# Mutating a minibinder against a clostridial DUF4125 protein

The target was a DUF4125 domain-containing protein from Clostridia.

Target sequence: MTNQKQLIRNESYEAILAYENKTAQTITAKVLEKPELSAWMILMPIVFILFMQRSQKYKAASTAFCEGYLYTKKIALDTACRIYKNEYSHEESIAMAAETVQKNPKAEQTVINIYNQQIEEIKLLCEHYLALLASKEDKYDQMVVSHYQTEDNYLCYINRLTKTEKEVTRATTSTFKDAVEVPEILGKMEKYLWELRVEEAKQFFIQR

Starting binder sequence: NDDSKEDRKLVLVAGIMFLLNGPDPDKYIDTFGEIMDVDDDEVQELKDKVKDEDMSPIEVVKFLLDVAKSRR

Predicted complex (target, then binder):
Amino acid sequence: MTNQKQLIRNESYEAILAYENKTAQTITAKVLEKPELSAWMILMPIVFILFMQRSQKYKAASTAFCEGYLYTKKIALDTACRIYKNEYSHEESIAMAAETVQKNPKAEQTVINIYNQQIEEIKLLCEHYLALLASKEDKYDQMVVSHYQTEDNYLCYINRLTKTEKEVTRATTSTFKDAVEVPEILGKMEKYLWELRVEEAKQFFIQR
Amino acid sequence: NDDSKEDRKLVLVAGIMFLLNGPDPDKYIDTFGEIMDVDDDEVQELKDKVKDEDMSPIEVVKFLLDVAKSRR
């Protein structure tokens, strides 16, 4: 074994994963309109029971939404870890990620188009995560600052990521031609992700 | 029927994410059952039908949306 790359610090991997989980949960709450309990509902048992039922349905959909958002992020992060540890070449690691995405042999061409755009997203995310794993920092915002150096450099990455995610959205919209709600749902996701990421870029680079 | 429309929206969101997750139809059908308050026996019947008819990912989503629409 000639691998002299340091072991991936568990803290770096977990910090990246925790950031993406937090993003997923934040966006889910905005897109799915989380039910909120008001004090008067407790005094009205039938209304409170309906609230609890609505909350259960929200929880189920929220779990699916978060898993969908995180799918490409987890694949890309694991791919970056394989490259960083020198377990596989860059090309081999990307090919493995692509195989993971394209496992359904019955997928229609419109779904295959989604997979192709997800592979492009994974390539970009892998580049980003690899740079963060190479950082000496243990917190996500510190890793970002250490690598990108300026808010503008980081926003350049955010613009590239947003463009890549829009192509996944476009392919997905094409798949659901009869569901008029699909552009609305995906449009909300795009809007809230953009707003969140731009605000984070400002906060990460305060005093820089 | 505003609650029914909201339930169908949640089923659609789950369906979008099912396609993005390298489709596992059983997991999507489980999520559908939780959203629509469908009992375990009916969930299993839906899974069996998807498997028996060898439905494509898009066919699964359309099928479950149709089921959700019929269940006022």
């Amino acid at each position: 074994m000639t691998n002299q790359k340091q072991l991936i610090r568990n803290e770096s991997y977990e910090a990246i994963l925790a950031y993406e989980n937090k993003t997923a949960q934040t966006i889910t709450a905005k897109v799915l309109e989380k039910p909120e309990l008001s004090a008067w509902m407790i005094l009205m048992p039938i209304v409170f029971i309906l609230f609890m039922q609505r909350s259960q349905k929200y929880k189920a959909a929220s779990t699916a939404f978060c898993e969908g958002y995180l799918y490409t992020k987890k694949i890309a992060l694991d791919t970056a870890c394989r490259i960083y540890k020198n377990e596989y070449s860059h090309e081999e690691s990307i090919a493995m990620a692509a195989e993971t995405v394209q496992k359904n042999p019955k997928a229609e061409q419109t779904v295959i188009n989604i997979y192709n755009q997800q592979i492009e997203e994974i390539k970009l995310l892998c580049e980003h995560y690899l740079a963060l794993l190479a950082s000496k920092e243990d917190k996500y915002d510190q890793m970002v600052v250490s690598h990108y150096q300026t808010e503008d450099n980081y926003l350049c990455y955010i613009n590239r990521l947003t463009k890549t995610e829009k192509e996944v959205t476009r392919a997905t919209t094409s798949t659901f031609k009869d569901a008029v709600e699909v552009p609305e749902i995906l449009g909300k996701m795009e809007k809230y992700l953009w707003e969140l990421r731009v605000e984070e870029a400002k906060q990460f680079f305060i005093q820089r | 029927n505003d609650d029914s429309k909201e339930d169908r929206k949640l089923v659609l969101v789950a369906g979008i994410m099912f396609l993005l997750n390298g489709p596992d139809p059983d997991k999507y059908i489980d999520t559908f059952g939780e959203i629509m308050d469908v009992d375990d026996d009916e969930v299993q019947e839906l899974k069996d039908k998807v498997k028996d008819e060898d439905m494509s990912p898009i066919e699964v989503v359309k099928f479950l949306l149709d089921v959700a629409k019929s269940r006022r």

All structures and binding effects here were predicted by a model, so experiments might show something different.

## 1. N21M/I35V

With the starting binder as the template, N21M/I35V was predicted to weaken binding greatly. The binder's loop residue Asn21 had rested against target Tyr71. The longer methionine also reached target Glu67 and Gly68 and made a backbone hydrogen bond with Tyr71. In binder helix 2, Val35 engaged target Lys57, which Ile35 had only grazed. However, binder Ile16 lost target Phe176 and binder Pro57 lost target Ala107, so the local gains may have disturbed the wider fit.

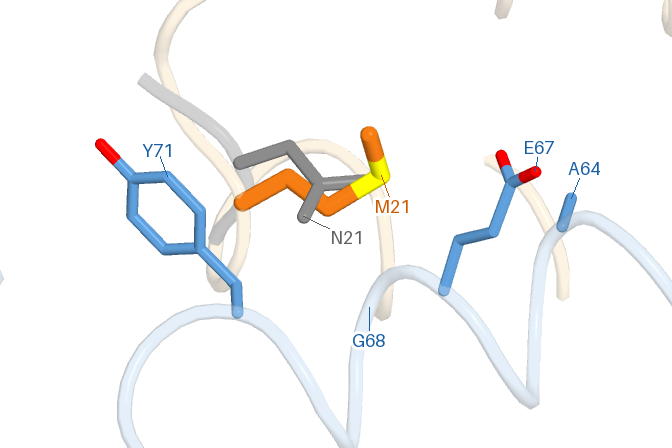
N21M beside target Glu67, Gly68 and Tyr71, with the old side chain gray, the new one orange and target residues blue. Dashes in these pictures mark polar contacts in a single prediction; a bond that most other predictions lack is treated as absent in the text.

## 2. M17V/I35V

M17V/I35V scored far below the template. Met17, in binder helix 1, had lain across target Ala64, Phe65 and Gly68, and the shorter valine no longer reached the aromatic residue. Binder Val35 only brushed target Lys57, while the salt bridge from binder Asp7 to target Arg54 disappeared. Lost hydrophobic packing was a plausible cause, although I35V, shared with the first mutant, could also have contributed.

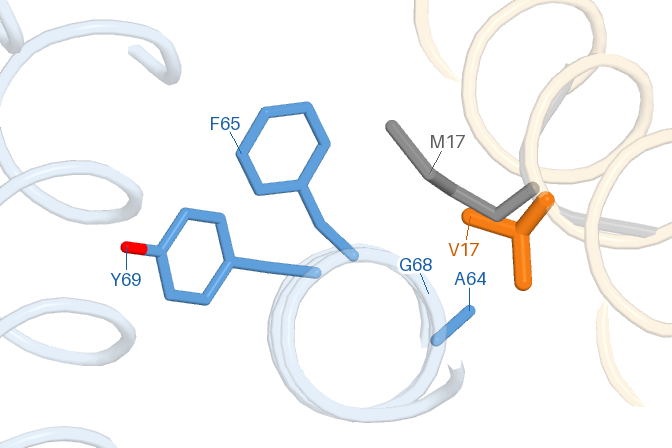
M17V with target Ala64, Phe65, Gly68 and Tyr69.

## 3. P57L/I58L

Predicted binding was essentially unchanged by P57L/I58L, both in binder helix 4. Leu57 kept proline's contact with target Asn104 but lost Ala107. Leu58 gave up a backbone hydrogen bond with target Glu108 and added packing against Phe176. These gains and losses may have offset each other, and the template was retained.

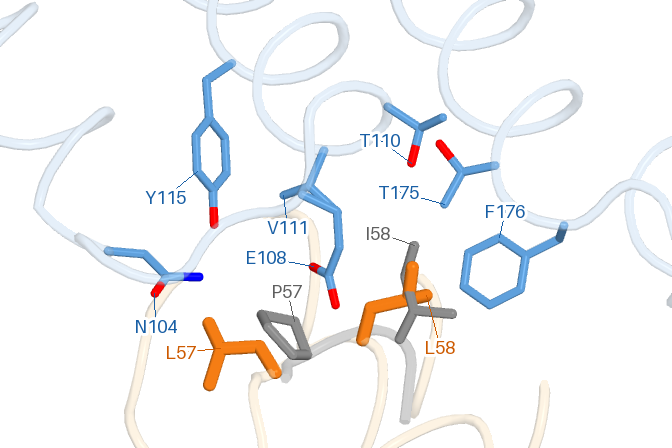
P57L/I58L among target Asn104, Glu108, Val111, Thr175 and Phe176.

## 4. K9V/G22W

K9V/G22W was computed to be highly unfavorable. Binder Val9 preserved the packing on target Ile185 and removed a positive charge near target Lys188, which should ordinarily relieve repulsion. In the binder's loop, Gly22 had scarcely met target Tyr71, whereas tryptophan lay against target Ala64. These contacts did not explain the penalty. Valine's poor helix propensity or the loss of a flexible glycine might have mattered.

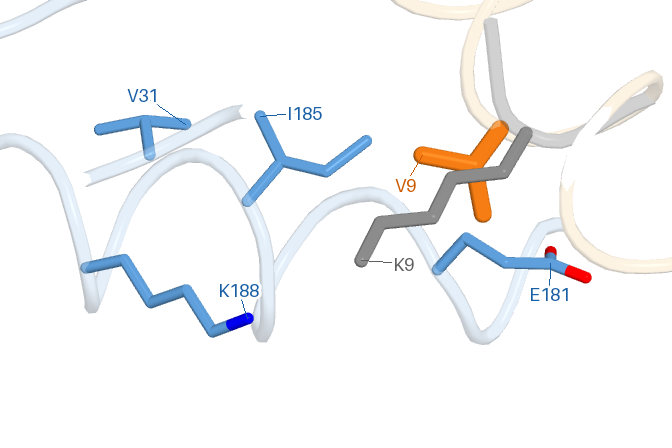
K9V near target Glu181, Ile185 and Lys188.

## 5. L19I/N21S

The L19I/N21S mutant was predicted to stabilize the complex and became the new template. Near the end of binder helix 1, Leu19 had touched target Phe176, and isoleucine held that contact while adding Val111. Binder Ser21 sat against target Tyr71, as asparagine had. Isoleucine's branching may have suited the hydrophobic patch, and serine may have fitted more easily beside the ring, but this pair did not separate their effects.

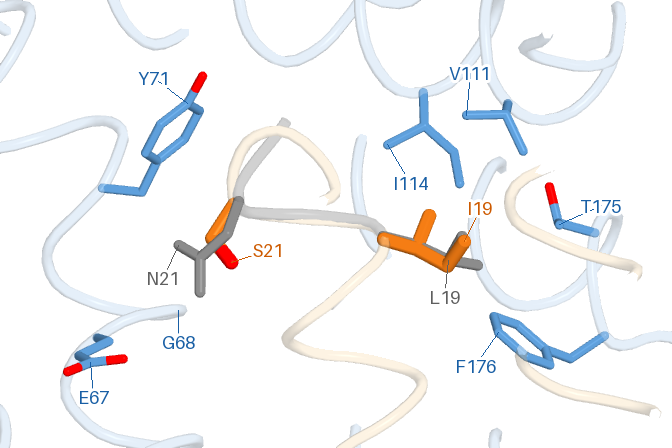
L19I/N21S with target Tyr71, Val111 and Phe176.

## 6. P23G/S56T

P23G/S56T scored about level with the new template and was not kept. Binder Pro23 had only skimmed target Asn104 and Tyr115, so little was lost when glycine made no lasting contact. In another binder loop, Thr56 maintained serine's hydrogen bond to target Glu108, consistent with both residues carrying a hydroxyl. Its packing shifted from target Lys106 to Glu108.

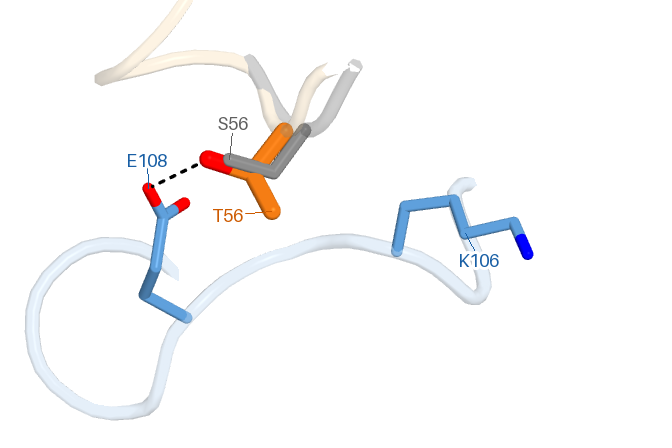
S56T beside target Lys106 and Glu108.

## 7. I16L/S21N

The mutant carrying I16L/S21N was expected to be a weaker binder. Leu16 kept isoleucine's contacts with target Phe176 and Val182 and added Ile185, but binder Leu12, one helical turn away, lost Phe176. The restored Asn21 still touched target Tyr71. Either a rearranged hydrophobic cluster or the larger residue at binder position 21 could have been responsible.

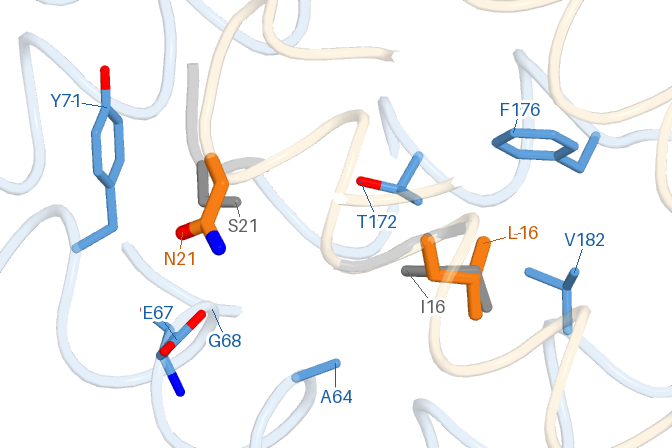
I16L/S21N with target Tyr71, Phe176 and Val182.

## 8. L10Y/S21F

A large destabilization of the complex was predicted for L10Y/S21F. Binder Leu10 had packed against target Lys57 and Ala61, and tyrosine extended to Leu32 and Tyr58 as well. Binder Phe21 spread beyond target Tyr71 onto Glu67 and Gly68. Meanwhile, binder Leu12 parted from target Phe176 and Val182. The added rings may have pushed helix 1 out of its preferred seat, illustrating why extra contact need not mean a better fit.

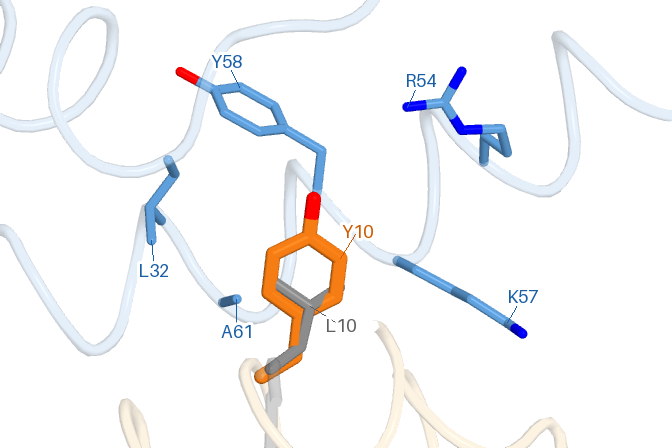
L10Y among target Leu32, Lys57, Tyr58 and Ala61.

## 9. E34V/I58L

E34V/I58L was predicted to strengthen binding, and both mutations joined L19I/N21S in the template. In binder helix 2, Val34 rested on target Ala60 as glutamate had, offering a nonpolar partner to a methyl group. Binder Leu58 traded target Val111 and a backbone hydrogen bond with Glu108 for contact with Phe176. Binder Lys9 also regained target Ile185, and binder Ile35 formed a backbone hydrogen bond with target Lys57.

I58L had made no net difference alongside P57L, which hinted at a role for Val34. Yet P57L could have masked a benefit, so neither mutation could take sole credit.

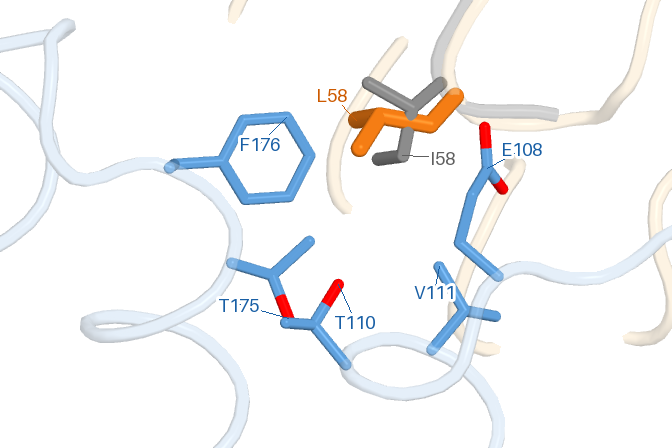
I58L with target Glu108, Val111, Thr175 and Phe176.

## 10. L20R/P57L

L20R/P57L scored far below the updated template. Binder Leu20 had made a backbone hydrogen bond with target Gln118, and binder Pro57 had touched target Asn104. The mutant could not be placed reliably on the target, leaving its contacts unknown. Since P57L had been tolerated in mutant 3, suspicion fell on arginine, whose charge would be costly to bury, but this remained an inference.

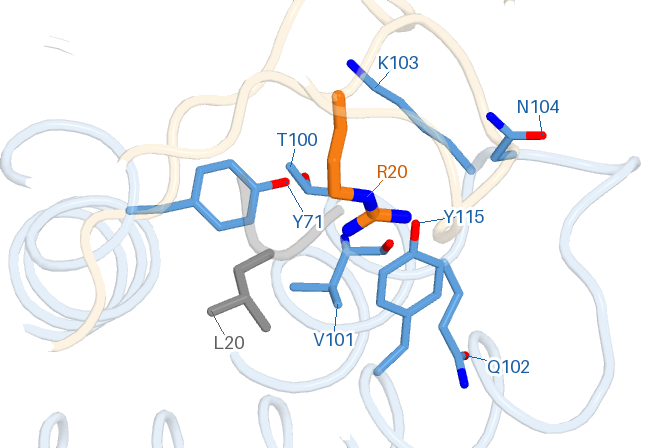
L20R, laid onto the template's pose, near target Tyr71, Asn104 and Tyr115.

## 11. D39S/S56T

The computed effect of D39S/S56T was about neutral, and the template stood. Neither aspartate nor serine at binder position 39 made persistent contact with the target. Binder Thr56 preserved the packing on target Lys106 and the hydrogen bond to Glu108, and it also leaned against that glutamate. Once more, either hydroxyl-bearing residue seemed adequate.

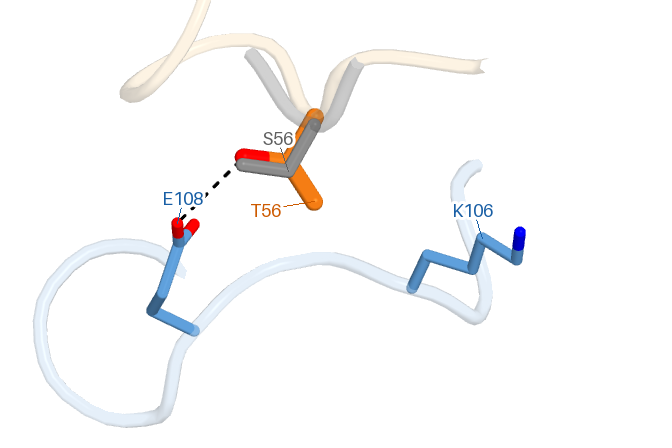
S56T with target Lys106 and Glu108.

## 12. L20W/S56T

L20W/S56T was expected to bind about as well as the template and was not carried forward. Binder Trp20 kept the backbone hydrogen bond with target Gln118, added a hydrogen bond to Thr172, and packed against target Gly68, Val168, Thr169, Thr172, Leu186 and Met189. Binder Thr56 held target Glu108 but left Lys106. There appeared to be room for a large aromatic at position 20, though the contacts did not reveal why filling it brought no gain.

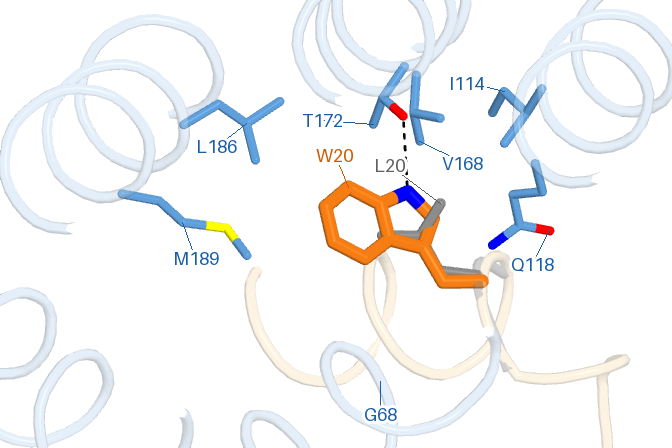
L20W among target Gln118, Val168, Thr172, Leu186 and Met189.

## 13. I19L/S21N

The double reversion I19L/S21N was computed to be unfavorable. Binder Leu19 kept target Phe176 but lost Val111, while binder Asn21 remained against target Tyr71. Binder Leu12 also lost target Ala179. This mirrored mutant 5 and showed that the predicted advantage of Ile19 with Ser21 persisted after E34V/I58L had been added.

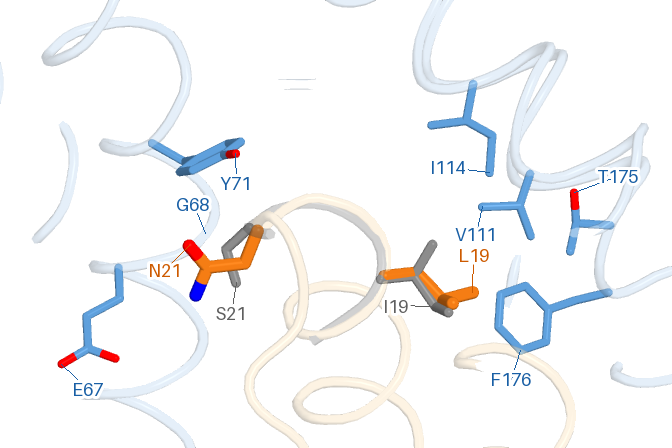
I19L/S21N beside target Tyr71, Val111 and Phe176.

## 14. S21N/S70E

S21N/S70E was predicted to weaken binding. Binder position 70, in helix 4, made no sustained target contact as either residue. Binder Asn21 touched target Gly68 as well as Tyr71, perhaps crowding a place where serine fitted. This was the clearest evidence that Ser21 itself mattered, although an indirect effect of the new glutamate could not be excluded.

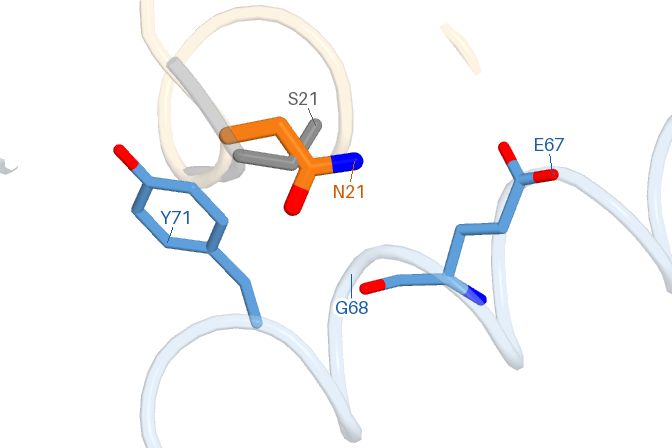
S21N near target Glu67, Gly68 and Tyr71.

## 15. K9V/S21W

With K9V/S21W, the design was expected to be a much weaker binder. Binder Lys9 had lain on target Ile185, whereas valine met Glu181, and the salt bridge to target Arg54 passed from binder Asp7 to Glu6. Binder Trp21 covered target Glu67, Gly68 and Tyr71, just as methionine and phenylalanine had. All three bulky replacements accompanied large predicted losses, suggesting limited space. However, both mutants containing K9V also fared very poorly, so the blame could not be divided.

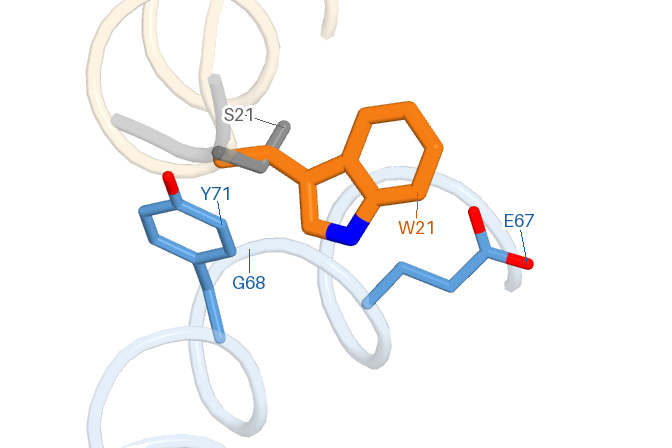
S21W with target Glu67, Gly68 and Tyr71.

## 16. P23G/E59Q

P23G/E59Q left predicted binding about where it was, and neither mutation was adopted. Glycine again gave up proline's faint contacts with target Asn104 and Tyr115. Binder Gln59, like the glutamate before it, only grazed target Glu108. Removing a negative charge there probably mattered little because the encounter was so marginal.

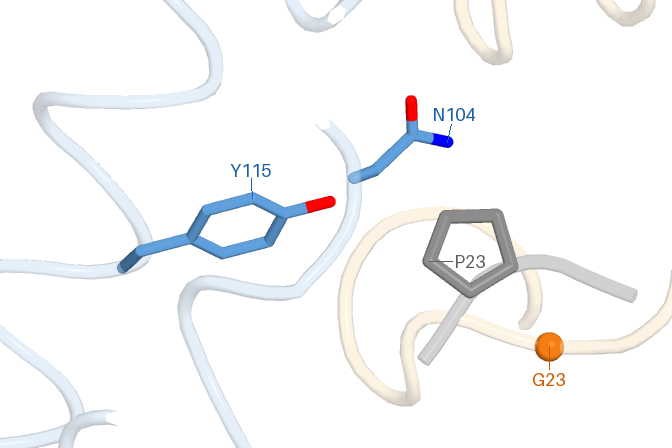
P23G near target Asn104 and Tyr115.

## The best design and what the predictions favored

The best design was mutant 9, carrying L19I/N21S/E34V/I58L relative to the start. It scored far above the starting binder, and its interface was predicted with confidence.

Final binder sequence: NDDSKEDRKLVLVAGIMFILSGPDPDKYIDTFGVIMDVDDDEVQELKDKVKDEDMSPLEVVKFLLDVAKSRR

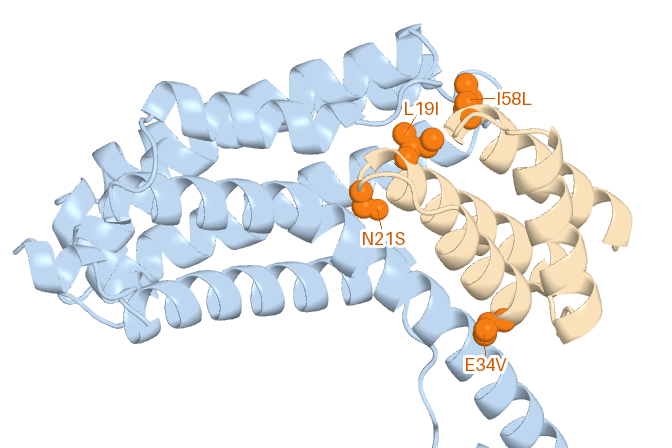
The final complex, with the target pale blue, the binder pale orange and the side chains of L19I/N21S/E34V/I58L as orange spheres.

The predictions favored a hydrophobic face on binder helix 1, which carried much of the interface. Binder Leu10, Val13 and the long Met17 covered the target surface around Ala61 and Phe65. Binder Leu12, Ile16 and Ile19, joined by Leu58 and Val61 from helix 4, gathered around target Phe176. Polar contacts surrounded this core: binder Asp7 paired with target Arg54 and Lys57, binder Asp37 with target Lys57, binder Lys27 with target Glu67, and binder Asp54 with target Lys106.

The preferred binder combined isoleucine at 19 with a small serine at 21, and nonpolar valine at 34 with leucine at 58. Serine or threonine at 56 supplied the hydrogen bond to target Glu108, position 20 accepted leucine or tryptophan, and the changes tried at 23, 39 and 59 made little difference.

The predictions argued most consistently against bulk at binder position 21. They also disfavored mutants with arginine at 20, valine at 9, 17 or 35, tyrosine at 10, tryptophan at 22 and, less severely, leucine at 16, although each was seen only alongside another mutation. Across the series, preserving the existing hydrophobic fit was favored over adding contacts with larger side chains.